Q: The target is a cation transporter, possibly just one domain of it: MPYSTIHDLPEPVRHVLPEHAQEIFKAAFNSAYSEYGSESTAMRVAWAAVKKKYMKNTEGHWVIHTQPKK

The starting binder is a nanobody: QVQLQESGGGLVQPGGSLRLSCAASGSFSKYNMMGWYRQPPGKQREWVATIMFFGAELYADSVKGRFAISRDNAKNTVYLQMNDLKPEDTAVYYCNATRTKIKSWGQGTQVTVSS

In silico complex, binder last:
């Protein structure tokens, strides 16, 4: 299901991701769901999009990547 | 829509361990997220842990390092291993399965951490 705002995201996603990452997740999920019609595909694409900019640290929090990207 | 049944709750002393199980009636392969929530006495339900269909695990800060979520797809069962239990972990624990517009909840299992 497309998410209209970040407040519509699943509670686990809203809990672990900072607001900017939630916007990335929402946009990528909605776009992939529109293109492929598959919730599982959209979920994978959304997390992949988040991981391009964010990483899960040793405390389990999602923070911006510290390594340079080209 | 899948039906969920929790088990494994009980009375345990502080520092103890319990393993909760959530058995699904049928395949939960269509659900993107399986997880655990809890409702402490007199408080609102709160999220505890989630396992994604592709295996990623998410935890609330209050349980990180003490609780571990897992699943067995062959048995259509999700587990919550709870270690180093504290009185504040006392709650009714609910299993949840989520896809798009459909959320399925179990009936709950009581966990009481008390001396």
């Amino acid at each position: 299901m497309p998410y209209s705002t970040i407040h519509d995201l699943p509670e686990p996603v809203r809990h672990v991701l900072p607001e900017h990452a939630q916007e990335i997740f929402k946009a990528a999920f909605n776009s992939a769901y529109s293109e492929y019609g598959s919730e599982s595909t959209a979920m994978r694409v959304a997390w992949a999009a988040v991981k391009k900019k964010y990483m899960k640290n040793t405390e389990g929090h999602w923070v911006i990547h510290t390594q340079p990207k080209k | 829509q899948v039906q969920l049944q929790e088990s494994g709750g009980g009375l345990v002393q502080p520092g103890g361990s319990l393993r909760l199980s959530c058995a699904a009636s049928g395949s939960f392969s269509k659900y993107n997220m399986m997880g655990w929530y809890r409702q402490p006495p007199g408080k609102q339900r709160e999220w505890v842990a989630t396992i994604m269909f592709f295996g990623a695990e998410l935890y609330a800060d209050s349980v990180k390092g003490r609780f571990a979520i897992s699943r067995d797809n062959a048995k259509n069962t999700v587990y919550l291993q709870m270690n180093d239990l504290k009185p504040e972990d006392t709650a009714v624990y609910y299993c949840n399965a989520t896809r798009t517009k459909i959320k399925s909840w179990g009936q709950g299992t009581q966990v009481t951490v008390s001396s």

How does it sit?

A: All structures and binding outcomes here are computed, not measured. Numbering runs sequentially along each chain rather than by an antibody scheme. The binder's Phe53 and Phe54 in CDR2 rest on the target helix bearing Ser40, Met43, Arg44 and Trp47. Binder Trp47, Thr50 and Leu58 gather around target Pro12, while CDR1 and CDR3 reach target Glu39.

Q: How would binding shift with N32L+K101R?

A: Binder Asn32 in CDR1 hydrogen-bonds to target Glu39 and touches Met43; Lys101 in CDR3 has no steady partner. Binding would probably strengthen, making this mutant the reference for further changes. Leu32 lies against target Phe29, Glu39, Ser40 and Met43, while Arg101 bonds to the target's Pro2 backbone and forms a salt bridge with Asp8. Either nonpolar packing or arginine's reach could explain the gain.

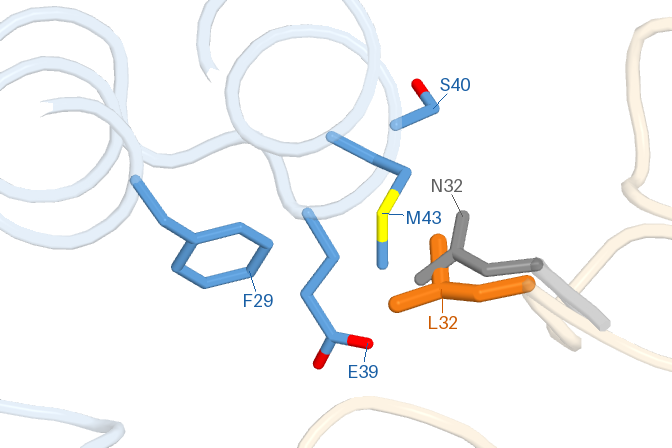
N32L beside target Phe29, Glu39, Ser40 and Met43, with the old side chain gray, the new orange and the target blue. In every panel, a dashed line is a polar contact in that particular model; a bond that most other predictions lack is treated as absent in the text.

Q: Would you keep or drop L32D+F54L+L58R+R99M?

A: Besides Leu32's contacts, this affects binder Phe54 on target Arg44 and Trp47, Leu58 on target Pro12 and Val16, and Arg99's salt bridge to target Glu39. Drop it; predicted binding suffers greatly. No reliable pose emerges, though placing charges against nonpolar surfaces is a plausible cause.

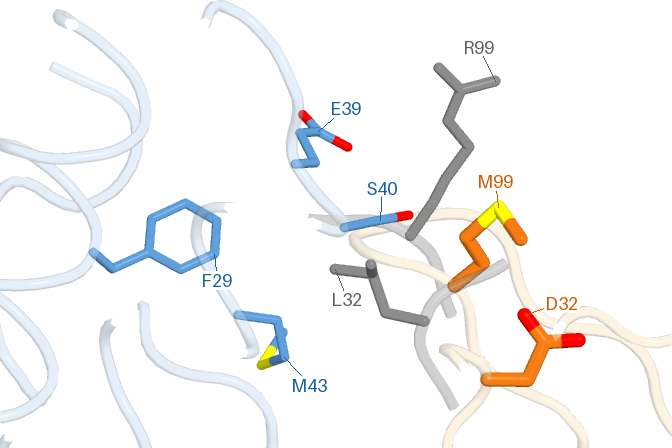
L32D and R99M near target Phe29, Glu39, Ser40 and Met43.

Q: L32I+R101N alters the leucine on the target helix and the arginine holding target Pro2 and Asp8. True or false: it binds less tightly than the reference.

A: True, as predicted. Ile32 touches only target Glu39, and Asn101 finds no lasting contact, probably being too short to reach the target's N-terminal stretch.

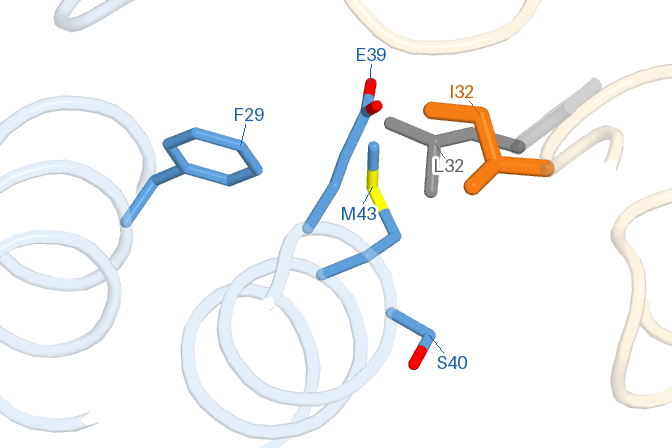
L32I beside target Phe29, Glu39, Ser40 and Met43.

Q: Is A56E+T100H neutral for binding?

A: Binder Ala56 in CDR2 has no steady contact, while Thr100 in CDR3 touches target Pro2, Tyr3, Phe29 and Glu39. No, it's predicted to be beneficial, and both mutations join the reference. Glu56 forms salt bridges with target Lys51 and Lys56 and rests on Trp62; His100 keeps only a hydrogen bond to target Glu39. The charge pairing may outweigh the losses, which include Leu32's contact with target Met43 and Arg99's salt bridge, but neither mutation is tested alone.

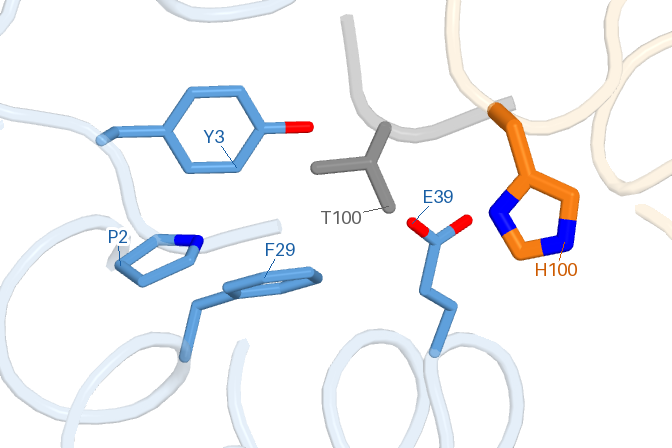
T100H beside target Pro2, Tyr3, Phe29 and Glu39.

Q: What would L32Y+F53H+F54H+R101T do to binding?

A: Binder Leu32 now touches target Glu39 and Ser40, the phenylalanines cover the same helix, and Arg101 holds target Pro2 and Tyr3. Binding would likely weaken. Tyr32 meets target Glu39 and Met43, but His53 only grazes target Arg44, His54 keeps just target Trp47, and Thr101 disengages. Smaller, more polar rings may cover the helix poorly.

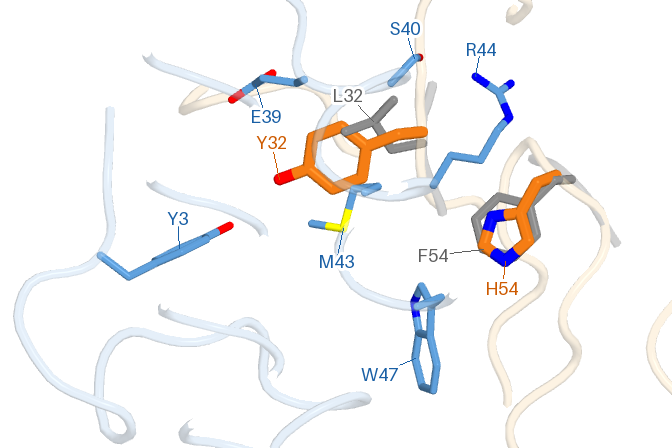
L32Y and F54H with target Glu39, Met43, Arg44 and Trp47.

Q: F53M+R101K replaces the ring on target Ser40, Met43 and Arg44, and the arginine at the target's N-terminus. Keep or drop?

A: Drop it; modelled binding falls sharply. Met53 touches only target Ser40, and Lys101 scarcely reaches target Pro2. Both swaps remove a flat group, which may be what these surfaces prefer.

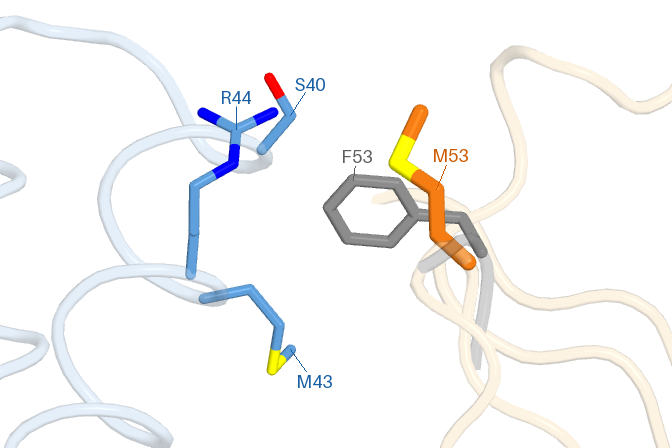
F53M beside target Ser40, Met43 and Arg44.

Q: L32K+Y59F changes Leu32, on target Glu39 and Ser40, and CDR2's Tyr59, which brushes target Val16. True or false: binding loosens.

A: True, it is expected to loosen. Lys32 keeps those neighbors and adds a hydrogen bond to target Ser40, and Phe59 still brushes Val16. The contacts don't explain the decline.

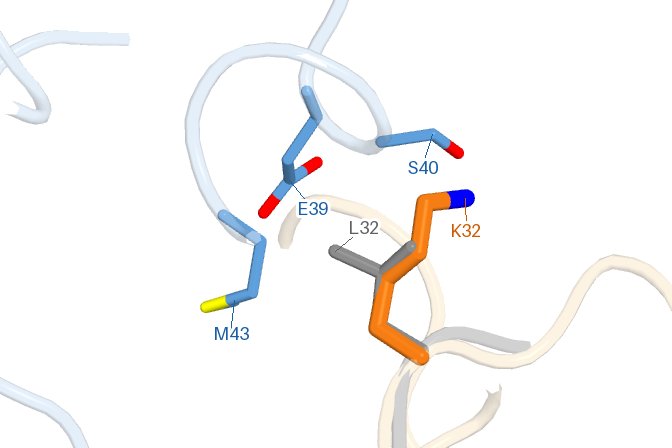
L32K beside target Glu39, Ser40 and Met43.

Q: Is L32D+F53L, changing two binder residues that flank target Ser40, neutral?

A: No, it's predicted to be detrimental. Asp32 sits near target Glu39, where like charges probably repel, and Leu53 merely skims target Ser40, losing Met43 and Arg44.

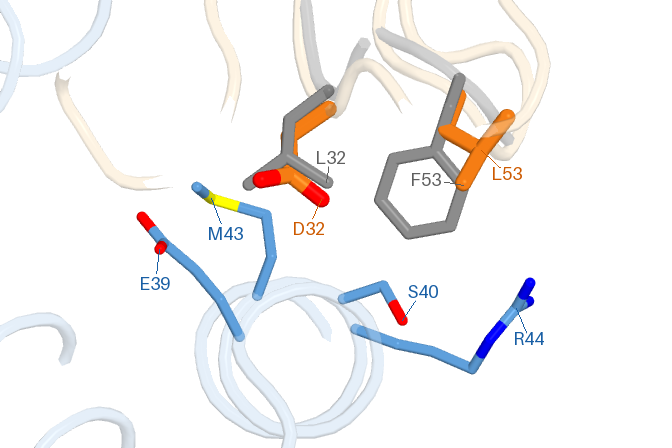
L32D and F53L with target Glu39, Ser40, Met43 and Arg44.

Q: How would binding respond to L32M+L58I?

A: Binder Leu32 meets target Glu39 and Ser40; Leu58 nestles among target Pro12, Val16 and Trp47. Binding would likely weaken greatly. There is no dependable pose to inspect, so a poor fit for isoleucine's branching near the backbone is only a guess.

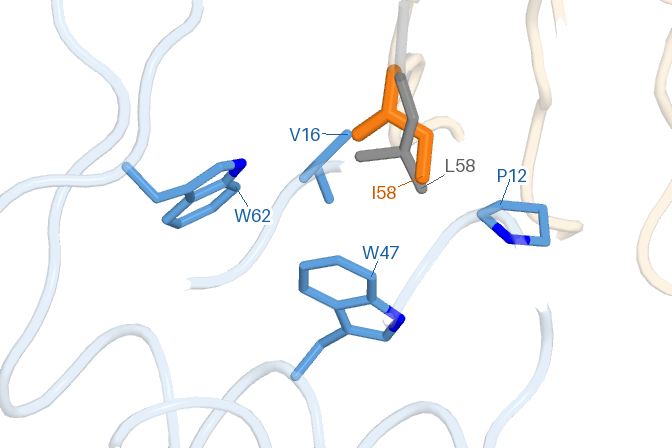
L58I with target Pro12, Val16, Trp47 and Trp62.

Q: L32K+T50V changes that same Leu32 and CDR2's Thr50, which rests on target Pro12. Would you keep it?

A: No; predicted binding suffers badly. Lys32 again bonds to target Ser40, and Val50 still touches Pro12. The fall exceeds that of L32K+Y59F, hinting that threonine's hydroxyl matters, although the contacts don't show why.

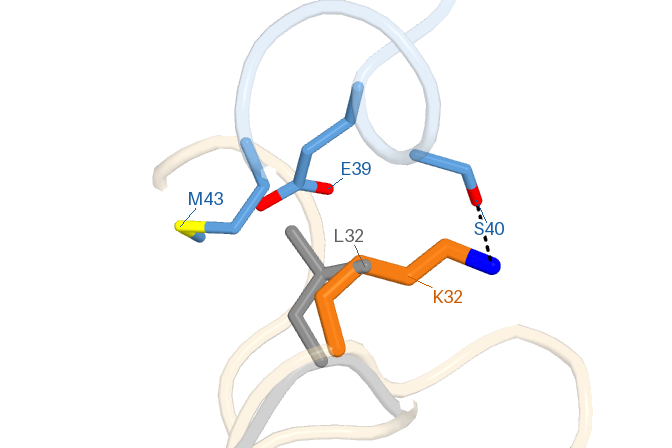
L32K near target Glu39, Ser40 and Met43.

Q: F54W+E56K replaces the ring on target Arg44 and Trp47 and the glutamate bridging two target lysines. True or false: it binds less tightly.

A: True, far less tightly in the prediction. Trp54 adds target Met43, but the binder's new Lys56 touches only target Trp47. Both salt bridges vanish, as does binder Glu57's backbone hydrogen bond. Facing lysines with another positive charge is the likely problem.

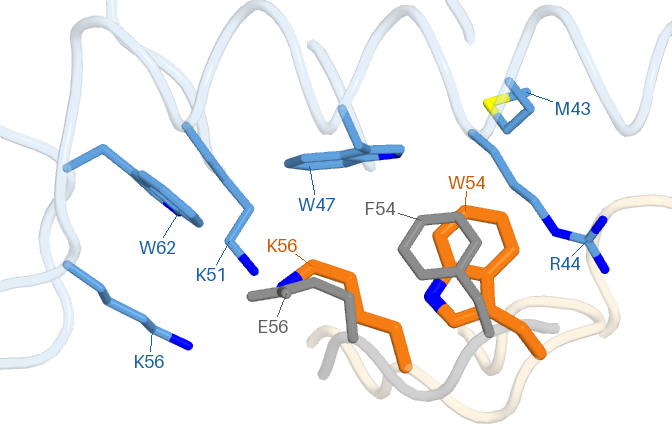
F54W and E56K with target Arg44, Trp47, Lys51 and Lys56.

Q: Is F53S+H100N a neutral change?

A: Binder Phe53 spans target Ser40, Met43 and Arg44, and His100 bonds to target Glu39. No, computed binding worsens. Asn100 holds Glu39 through a backbone hydrogen bond, but Ser53 loses touch with the helix, presumably being too small.

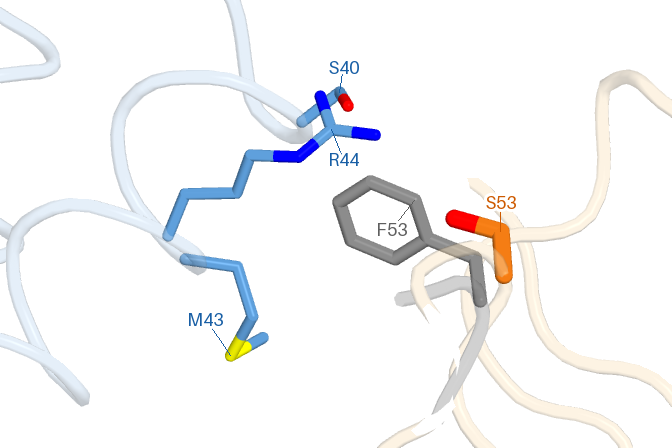
F53S beside target Ser40, Met43 and Arg44.

Q: How would binding shift with L32M+T50D, at the contacts with target Glu39, Ser40 and Pro12?

A: It would probably weaken a great deal. Met32 meets target Glu39 and Met43, while Asp50 stays against Pro12. Burying a charge beside that nonpolar ring may be costly, though methionine could share the blame.

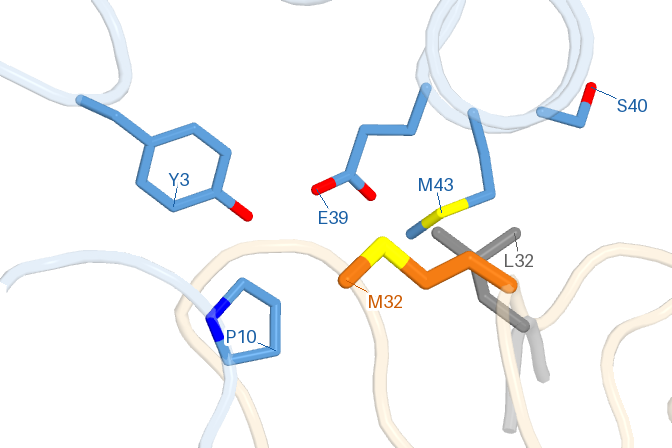
L32M with target Tyr3, Pro10, Glu39, Ser40 and Met43.

Q: Keep or drop E56D+R101L?

A: Binder Glu56 reaches target Lys51, Lys56 and Trp62, and Arg101 reaches target Pro2 and Tyr3. Drop it; predicted binding is much poorer. Asp56 retains only target Lys51, apparently lacking the length for both lysines. Leu101 touches target Tyr3, but its side chain cannot hydrogen-bond.

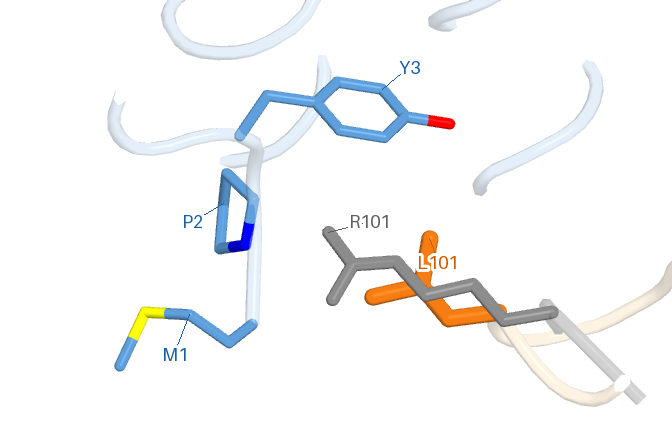
R101L beside target Met1, Pro2 and Tyr3.

Q: F53L+H100N swaps a ring on the target helix and the histidine bonded to target Glu39. True or false: it binds less tightly than the reference.

A: True, according to the prediction. Asn100 makes a backbone hydrogen bond with Glu39, but Leu53 has no stable contact, suggesting that being nonpolar is not enough there.

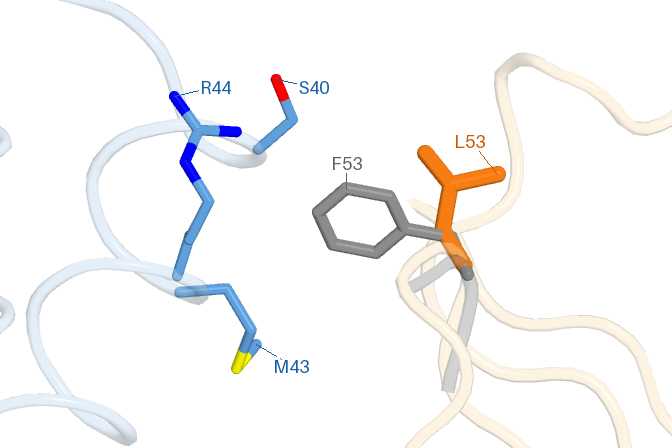
F53L beside target Ser40, Met43 and Arg44.

Q: Is L32I+E57Q+Y59T+R99K neutral?

A: Binder Leu32 touches target Glu39 and Ser40, Glu57 has a backbone hydrogen bond with target Lys56, Tyr59 brushes target Val16, and Arg99 lacks a steady partner. No, it's predicted to be beneficial and becomes the reference. Ile32 adds target Met43, Gln57 and Thr59 preserve their predecessors' contacts, and Lys99 grazes target Glu39. Extra packing may help, but no mutation is isolated, and Ile32 also appears in the rejected L32I+R101N.

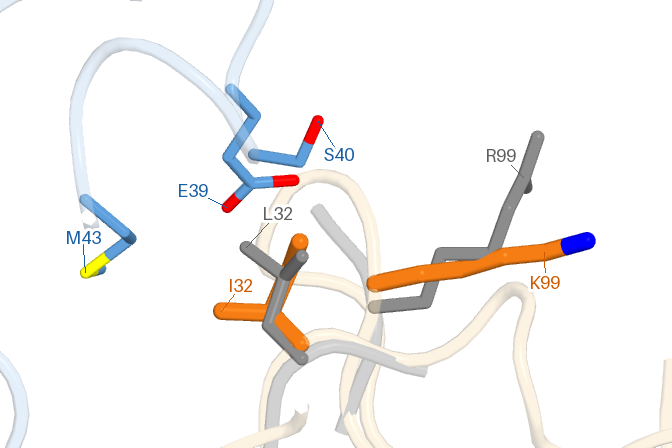
L32I and R99K with target Glu39, Ser40 and Met43.

Q: Which design is best overall?

A: That mutant, which carries N32I+A56E+E57Q+Y59T+R99K+T100H+K101R and is predicted to bind far better than the start.

Its sequence is: QVQLQESGGGLVQPGGSLRLSCAASGSFSKYIMMGWYRQPPGKQREWVATIMFFGEQLTADSVKGRFAISRDNAKNTVYLQMNDLKPEDTAVYYCNATKHRIKSWGQGTQVTVSS

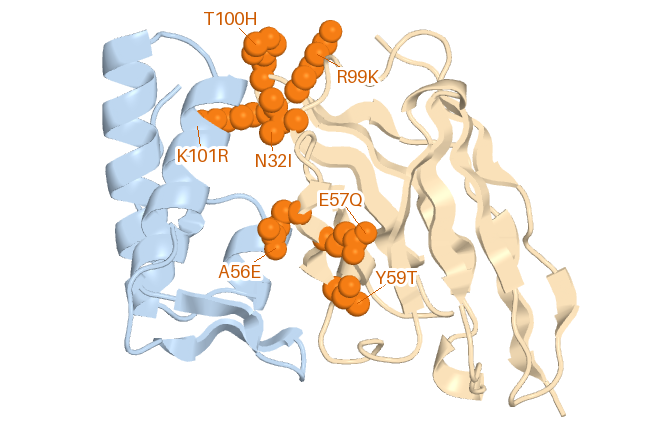
The final complex, with the target pale blue, the binder pale orange and side chains that differ from the start as orange spheres.

Q: What does this target want from a binder?

A: The predictions favor nonpolar cover for the target helix running through Glu39 to Trp47: isoleucine or leucine at binder position 32, and phenylalanines at 53 and 54. They also favor retaining binder Thr50 and Leu58, which join the framework's Trp47 around target Pro12. Around that core, the preferred designs place Glu56 by the two target lysines, a hydrogen-bonding residue at 100 by target Glu39, and Arg101 at the target's N-terminus.

They disfavor charges at binder positions 32, 50 and 58, smaller replacements for the phenylalanines, a shorter or positive side chain in place of Glu56, and losing Arg101. Because every mutant combines changes, each preference remains an inference.